# Shaping a nanobody against a plasmid stabilization system protein

The starting design is a nanobody modelled against a largely helical face of its target, a plasmid stabilization system protein from Pirellulaceae.

Target sequence: MSDLRPIIRRLKAAEDVEHHATYIADGSIDTALRFLERAEQTIKGLALFPSSGSLFPSRNPEFAGLRTKLVKDFPNHVVFYVERQDAIEVIRVLRGGHDMSVAVEEN

Starting nanobody: EVQLVESGGGLVQPGRSLTLSCAASGFTISNNILGWYRQAPGKQRELVAAILKRSTSYADSVKGRFTISRDNAKNSIYLQMNSLRPEDTALYYCAAFDLLWITRYWGQGTQVTVSS

In silico complex, binder last:
Amino acid sequence: MSDLRPIIRRLKAAEDVEHHATYIADGSIDTALRFLERAEQTIKGLALFPSSGSLFPSRNPEFAGLRTKLVKDFPNHVVFYVERQDAIEVIRVLRGGHDMSVAVEEN
Amino acid sequence: EVQLVESGGGLVQPGRSLTLSCAASGFTISNNILGWYRQAPGKQRELVAAILKRSTSYADSVKGRFTISRDNAKNSIYLQMNSLRPEDTALYYCAAFDLLWITRYWGQGTQVTVSS
């Protein structure tokens, strides 16, 4: 019960969030703050419900079991993560589109 | 350990000015969202002003009177409050969102009281 696995963010995933928040803030800092709150809530929720995201097919064995979860209230932003034995690993946070498959594979 | 330390609050007369300061330690402010919130007795905490790089945002009630600024070399932000009104009376909090780690930090608050 108190043994929730830690959330580990790859550096690229953290940089993804920074990039998205910075881009959104050019239009509205209020929206960027809301994005950050929703992204935090979404990512933290993965520790409680690691199977809640949709499976995302990957041919890379490193990403076996890759899942996606939409950022709450920001459905064009997608958290890519893997449930590991000792952690929930956030791989990327990407905007939607066919380039998501290419961006994940390049990671 | 991340700390945000506010200073500069006090008792001032209506129409006067006050400058709040917030010094950050344990992280670098330059690429993060920093802001000022306030909470008056019996009210919910509200965003007063925020800054990321060159972008700023202000609550409608303070536009034209308050200015947020930052000094990256001192790892600090400021709130210049001009033409103060009794309704600006509140506990003012410095806040930071670390964009890289998606983490929010709060200061302890500094009291501003505007009274004749």
């Amino acid at each position: 019960m108190s043994d929730l696995r830690p959330i580990i963010r790859r550096l690229k995933a953290a940089e993804d969030v920074e990039h998205h928040a910075t881009y959104i803030a050019d239009g509205s800092i209020d929206t960027a703050l809301r994005f950050l709150e929703r992204a935090e809530q979404t990512i933290k929720g993965l520790a409680l419900f690691p199977s809640s995201g949709s499976l995302f097919p990957s041919r890379n064995p490193e990403f076996a079991g890759l899942r996606t979860k939409l950022v709450k209230d920001f459905p064009n932003h997608v958290v890519f993560y893997v449930e590991r034995q000792d952690a929930i690993e956030v791989i990327r946070v990407l905007r939607g589109g066919h380039d998501m498959s290419v961006a994940v594979e390049e990671n | 350990e991340v700390q945000l330390v506010e200073s500069g609050g006090g008792l001032v007369q209506p129409g006067r000015s006050l400058t709040l300061s917030c010094a950050a330690s344990g992280f670098t402010i330059s690429n993060n969202i920093l802001g000022w919130y306030r909470q008056a007795p019996g009210k919910q905490r509200e965003l007063v002003a925020a800054i990321l790089k060159r972008s700023t945002s202000y609550a409608d009630s303070v536009k034209g009177r308050f200015t947020i600024s930052r000094d990256n070399a001192k790892n600090s932000i400021y709130l210049q409050m001009n033409s103060l009104r009794p309704e600006d009376t509140a506990l003012y909090y410095c806040a930071a969102f670390d964009l890289l780690w998606i983490t929010r930090y709060w200061g302890q608050g500094t009291q501003v009281t505007v009274s004749s």

Numbering runs sequentially along each chain, not by an antibody scheme. In the nanobody's CDR1 loop, I33 rests on target L33. In CDR2, L52 meets target A25, S55 and S57 lie against target I29, and S57 hydrogen-bonds to target D30. From CDR3, F97, L99, L100 and I102 cover the target's nonpolar A14, V17, A21 and L36 and its acidic E15, E18 and E40.

All structures and binding outcomes here come from computation, not measurement. Each step makes replacements in the current lead, the best nanobody so far.

## The interface rim and the patch around target L33

The first step makes W101E and I102Y in CDR3, and the modelled interface deteriorates sharply. In the lead, W101 grazes target R9, while I102 sits against target V17 and E40. The variant has no reliable predicted placement, so nothing shows whether the new glutamate could pair with that arginine.

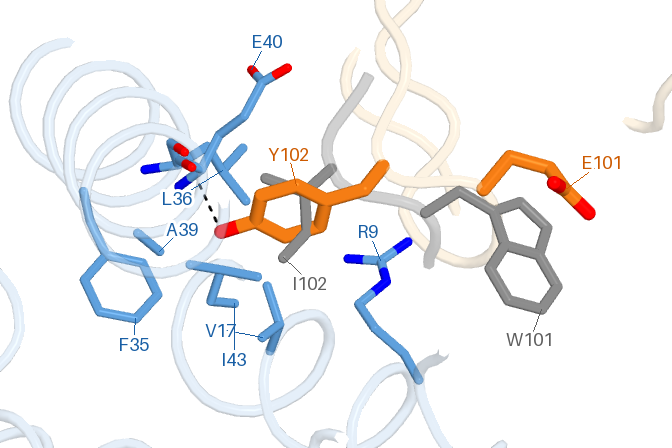
W101E and I102Y near target R9, V17 and E40, with old side chains gray, new ones orange and target residues blue. Dashes in these pictures mark polar contacts in a single prediction; the description keeps to bonds found in a majority of the models.

With A50F in CDR2 and L99R in CDR3, the modelled interface again deteriorates greatly. A50 only skims target I29 and L33, whereas L99 lies on target E18, A21 and L36. The variant's position is uncertain, but the ring may be too bulky, or arginine's charge may suit a partly nonpolar site poorly.

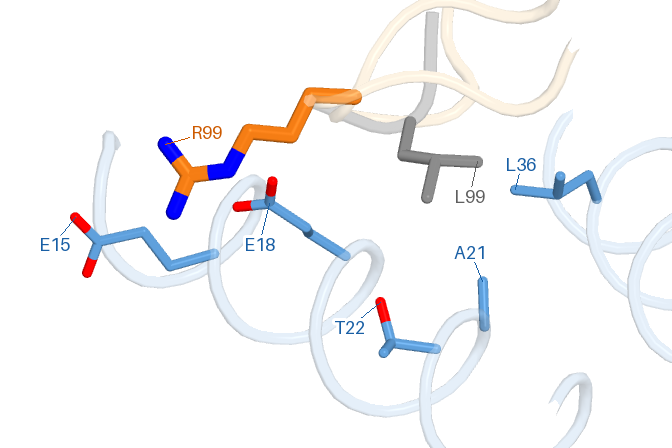
L99R, overlaid on the lead's pose, near target E18, A21 and L36.

T56Y in CDR2 and R104Y in CDR3 bring a large deterioration of the modelled interface. The original residues make glancing contact with target I29 and E37, respectively. Tyrosines offer more surface, but no dependable arrangement emerges, and those light contacts do not explain the loss.

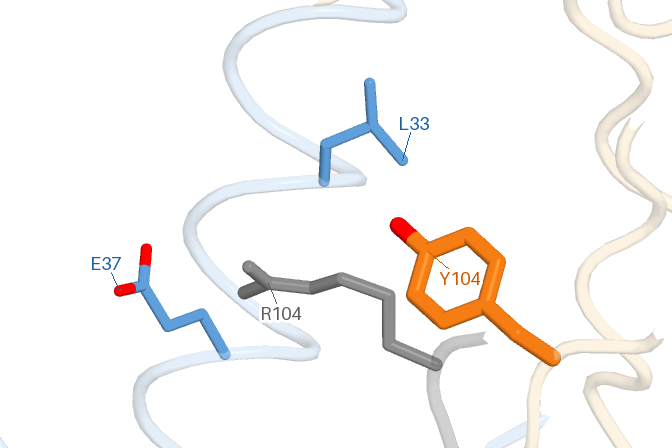
R104Y beside target L33 and E37.

Next come N31D and I33T in CDR1, and the modelled interface deteriorates severely. N31 brushes target E18, and I33 leans on target L33. The variant cannot be placed with confidence. Plausibly, aspartate is repelled by the glutamate, or the smaller, polar threonine covers the leucine poorly.

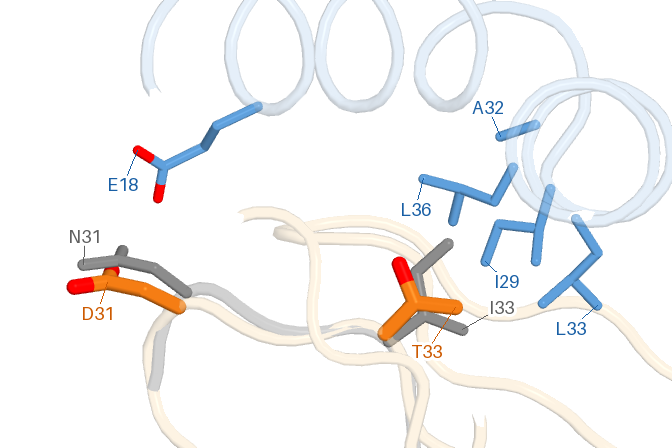
N31D and I33T, overlaid on the lead's pose, with target E18 and L33.

Pairing I33F with R104N makes the modelled interface deteriorate steeply. The replacements alter the side chain resting on target L33 and the one skirting target E37, and leave the docking unresolved. Phenylalanine is still hydrophobic, but its flat ring may not fit where branched isoleucine does.

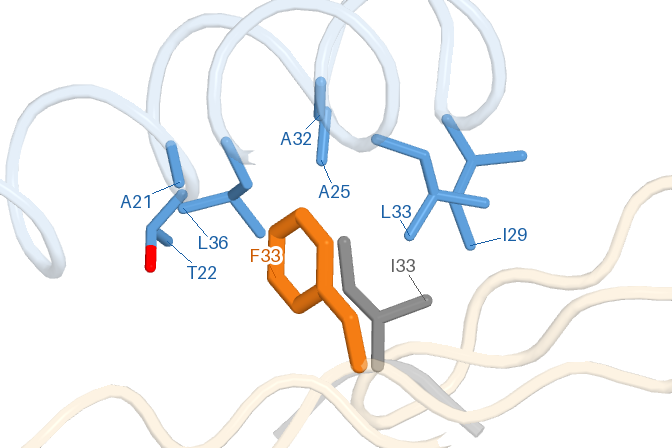
I33F among target I29, A32, L33 and L36.

Under I33M, S55M and S57M, the modelled interface deteriorates heavily. The old residues cover target L33 and I29 and bond to target D30, while the methionines yield no trustworthy placement. Methionine lacks serine's hydrogen-bonding hydroxyl, one possible cause among several. The starting design remains the current lead.

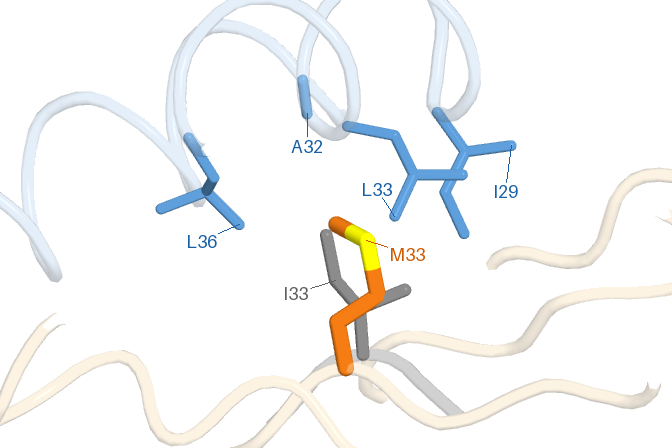
I33M facing target I29, A32, L33 and L36.

## Along the target from A14 to D30

Combining L52F in CDR2 with L100K in CDR3 greatly improves the modelled interface. L52 reaches only target A25, whereas F52 spreads across target T22, A25 and I29. Position 100 keeps target A14 and shifts from target E15 to E18, while the nanobody's F97 loses target L36.

The ring probably buries more surface, and lysine may suit the acidic surroundings, although no salt bridge appears. Neither replacement can take the credit alone, and both pass into the current lead.

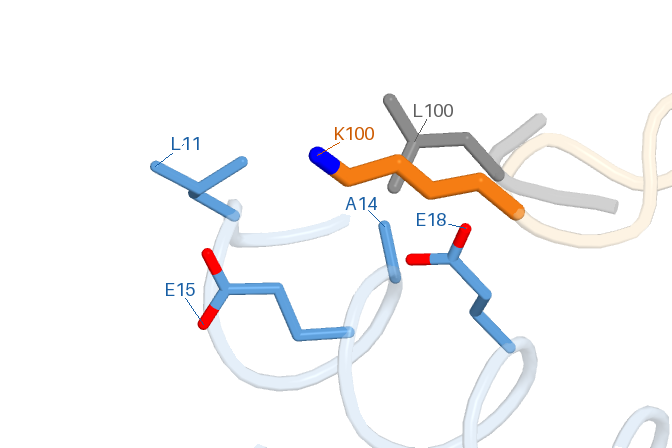
L100K alongside target A14, E15 and E18.

After S57P and I102V, the modelled interface deteriorates sharply. Proline still touches target I29 but gives up the hydrogen bond to target D30. V102 retains target V17, L36 and E40 and adds A39. Elsewhere, the nanobody's K53 gains a salt bridge to target D26, and its W101 settles against target R9. The lost bond or proline's backbone constraint may outweigh these additions.

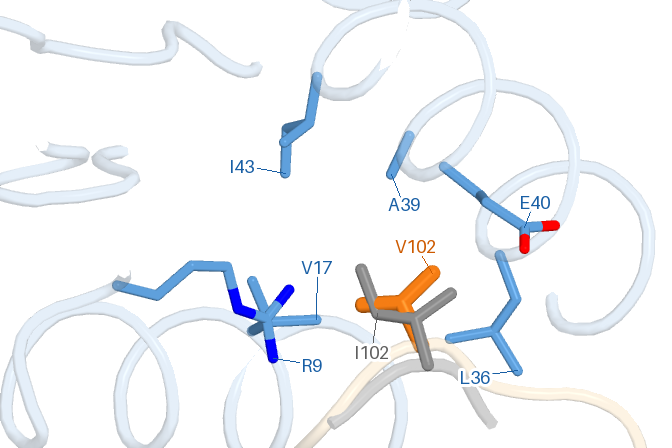
I102V amid target V17, L36, A39 and E40.

I51L and S55R leave the modelled interface essentially unchanged. Position 51 grazes target I29 either way. R55 keeps serine's contact with that residue, and also lies against target D26 and hydrogen-bonds to its backbone. In CDR3, F97 regains target L36, W101 meets target L11, and R104 forms a salt bridge with target E37. The contacts do not explain why no benefit follows, and neither replacement is kept.

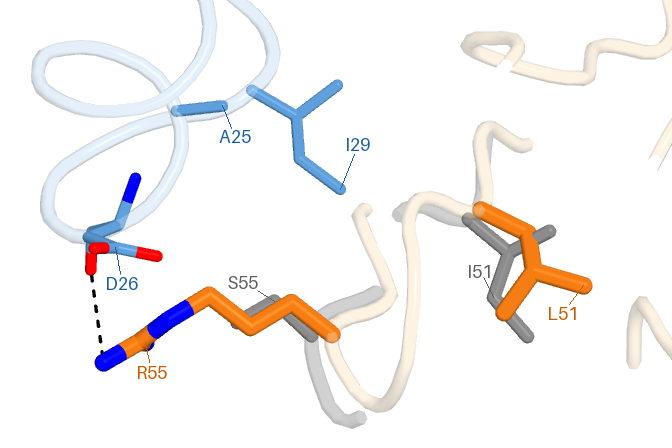
I51L and S55R near target A25, D26 and I29.

The step combining F52P, S57N and K100L makes the modelled interface deteriorate greatly. It removes the ring spanning target T22, A25 and I29, the serine bonded to target D30, and the lysine beside target E18. With no credible placement for the variant, the effects cannot be separated.

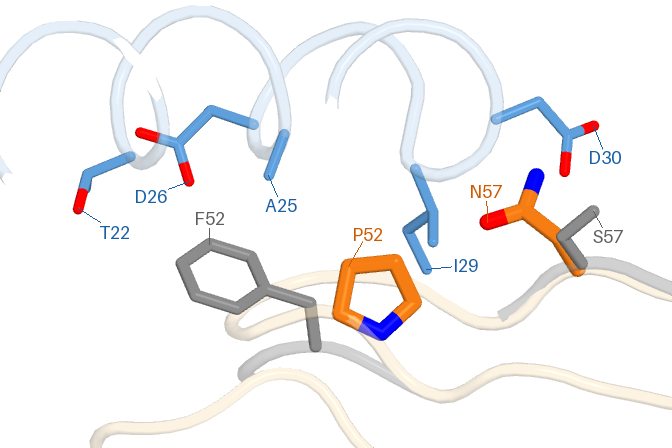
F52P and S57N, overlaid on the lead's pose, with target T22, A25, I29 and D30.

With F52R and F97Y, the modelled interface deteriorates. R52 keeps target T22 and I29 and forms a salt bridge with target D26, but leaves target A25. Y97 holds target L33 and adds L36. An exposed charge pair may be a poor trade for aromatic packing, though tyrosine's hydroxyl could also be unwelcome among leucines.

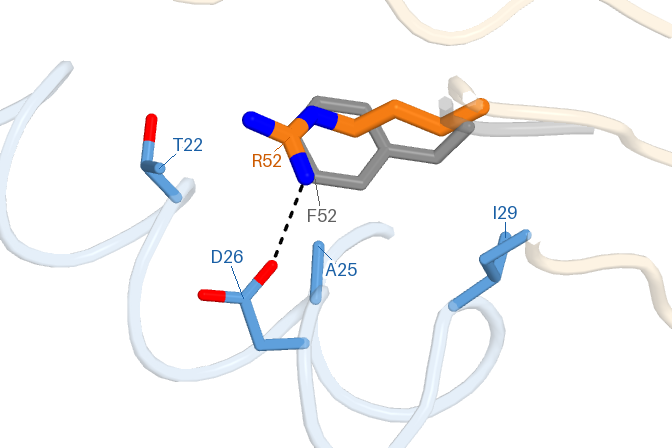
F52R next to target T22, A25, D26 and I29.

## CDR3 and the CDR2 edge

S55T and T103P cause a severe deterioration of the modelled interface. Position 55 rests on target I29 before and after, and neither residue at 103 touches the target consistently, so the contacts offer no explanation. Proline may distort CDR3, since it restricts the backbone and removes an amide hydrogen.

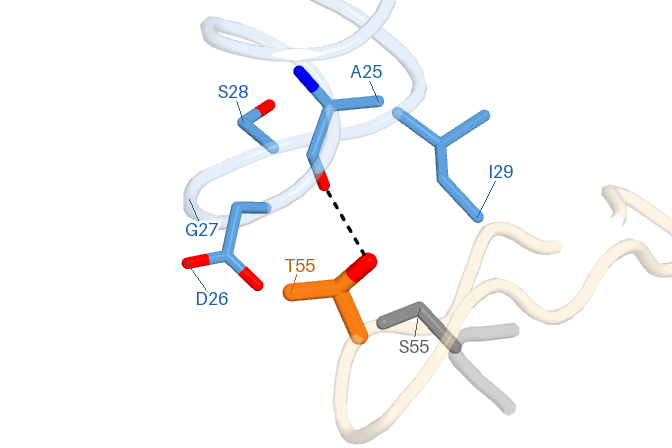
S55T beside target D26 and I29.

When L99T and R104E are made together, the modelled interface improves. T99 preserves leucine's contacts with target E18 and A21, and its backbone hydrogen-bonds to that of target E18. Position 104 has no persistent target contact in either form. The nanobody's I33 gains target A32, its K53 gains target T22, and its W101 trades a backbone hydrogen bond to target R9 for packing.

A small resettling of the loops could be responsible, arising from either replacement. Both join the current lead.

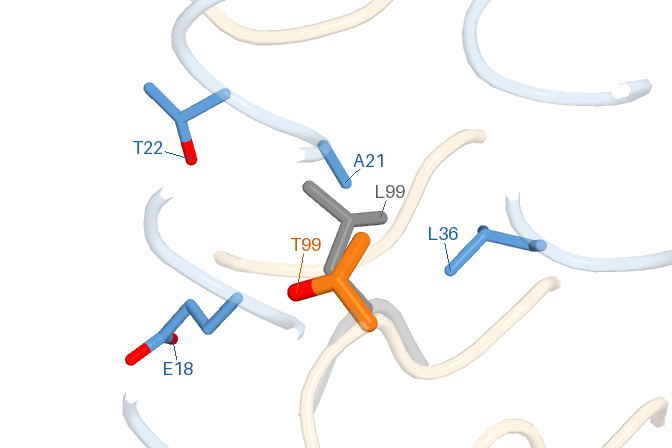
L99T among target E18, A21, T22 and L36.

The modelled interface deteriorates with T56S and S57I. Position 56 still only brushes target I29. I57 lies against target I29 and D30 but cannot make serine's hydrogen bond, and the recently gained contacts with target A32 and T22 from I33 and K53 disappear. Covering a carboxylate without offering a polar partner is a likely cost.

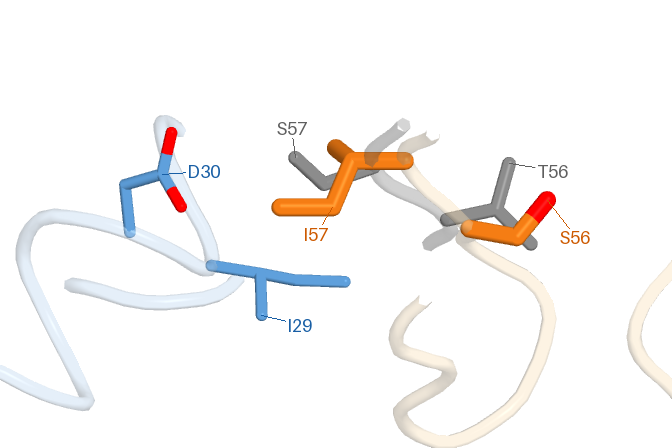
T56S and S57I by target I29 and D30.

K100M, W101Y and I102H follow, and the modelled interface deteriorates steeply. M100 keeps target A14 and E18 and adds E15, but carries no charge. Y101 retains only target A14, where tryptophan also reaches target R9 and L11. H102 gives up target V17 and A39 and picks up E37. The nanobody's T99 gains target L36, while its F52 loses target I29. Reduced nonpolar coverage and the missing charge may both matter.

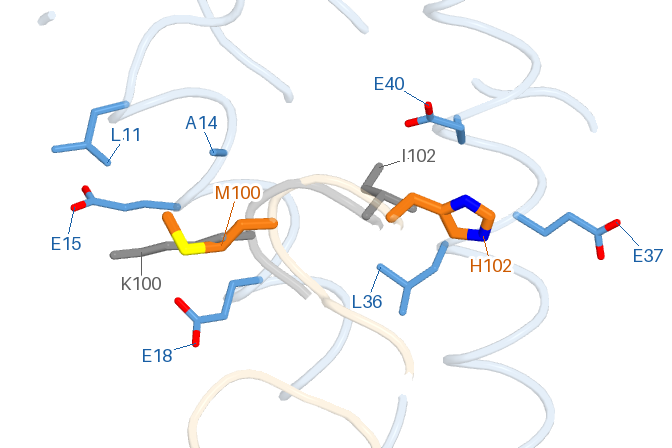
K100M and I102H with target A14, E15, E18, L36, E37 and E40.

Introducing S55D and T99S makes the modelled interface deteriorate. D55 leaves target I29 and puts its negative charge near target D26. S99 touches target L36 but loses target E18 and A21, including the backbone bond. The nanobody's I33 and K53 also let go of target A32 and T22. Either repulsion or the smaller side chain at 99 could account for the result.

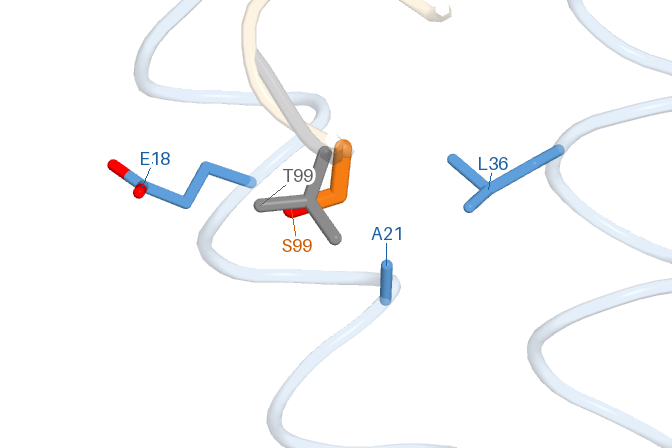
T99S near target E18, A21 and L36.

With S55T, T99L and T103L, the modelled interface improves. T55 stays on target I29. The restored L99 lacks threonine's backbone bond but reaches target T22 and L36 as well as E18 and A21. Position 103 still makes no lasting contact, and the nanobody's I33 and K53 lose target A32 and T22.

Broader packing may help, but this does not establish leucine over threonine, because both swaps at 99 come with other replacements. The tolerance of S55T here does point toward T103P as the earlier problem. All three replacements enter the current lead.

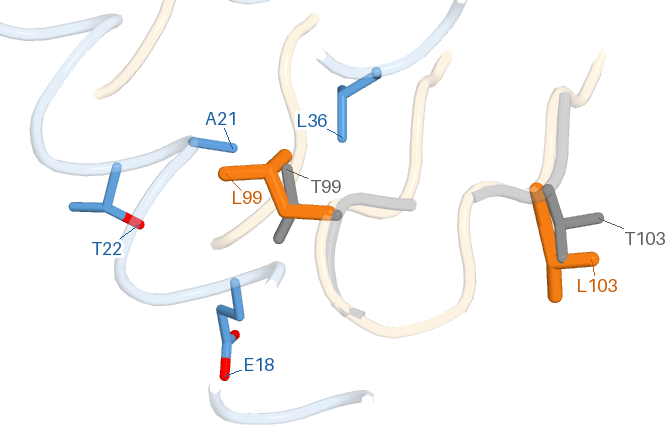
T99L and T103L with target E18, A21, T22 and L36.

K100E and I102Y produce a large deterioration of the modelled interface. E100 still contacts target A14 and E18, but brings negative charge close to target E15 and E18. Y102, like histidine before it, trades target V17 and A39 for E37. The nanobody's S57 loses its bond to target D30, and its W101 leaves target L11. Repulsion and an ill-fitting ring are both plausible causes.

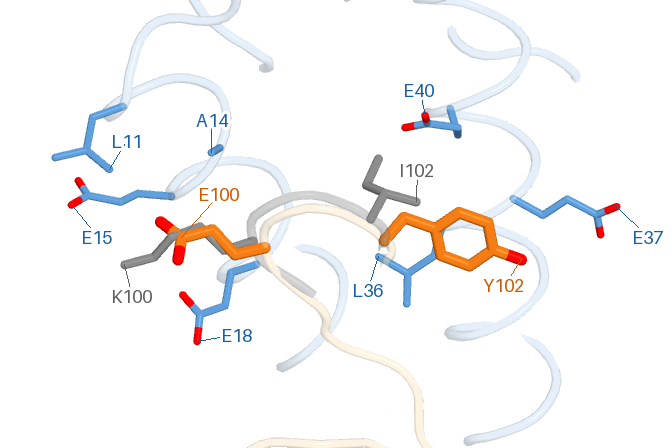
K100E and I102Y with target E15, E18, L36, E37 and E40.

## The whole interface

The best design carries L52F, S55T, L100K, T103L and R104E. Its modelled interface is greatly improved over the start and is predicted with confidence.

Final nanobody: EVQLVESGGGLVQPGRSLTLSCAASGFTISNNILGWYRQAPGKQRELVAAIFKRTTSYADSVKGRFTISRDNAKNSIYLQMNSLRPEDTALYYCAAFDLKWILEYWGQGTQVTVSS

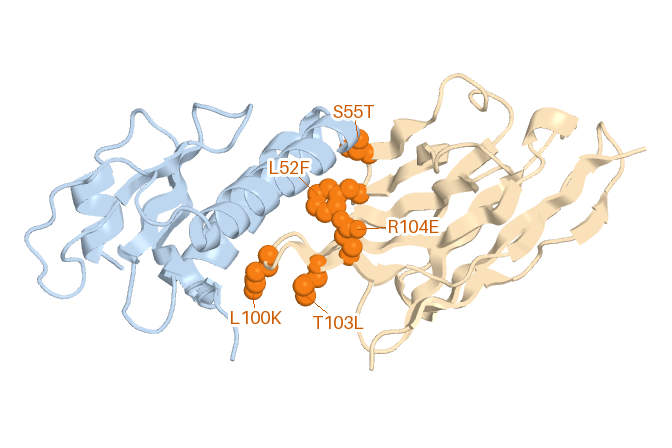
The final complex, with the target pale blue, the nanobody pale orange and side chains that differ from the start as orange spheres.

The predictions favor a binder that covers the target's nonpolar helical surface while respecting its acidic residues. Because replacements always come in groups, each preference is an inference.

Around target A25, I29 and L33, they favor isoleucine at nanobody position 33, phenylalanine at 52 and 97, and small residues at 50 and 55, although arginine appears tolerable at 55. Serine at 57 supplies the hydrogen bond to target D30.

In CDR3, they favor leucine or threonine at 99 against target E18 and A21, lysine at 100 beside target E18, tryptophan at 101 over target L11 and A14, and isoleucine at 102 against target V17, L36, A39 and E40.

They argue against acidic side chains at nanobody positions 55 and 100, rings at 102, prolines in these loops, and replacing I33 or S57. Extra contacts, even salt bridges, do not by themselves signal stronger predicted binding.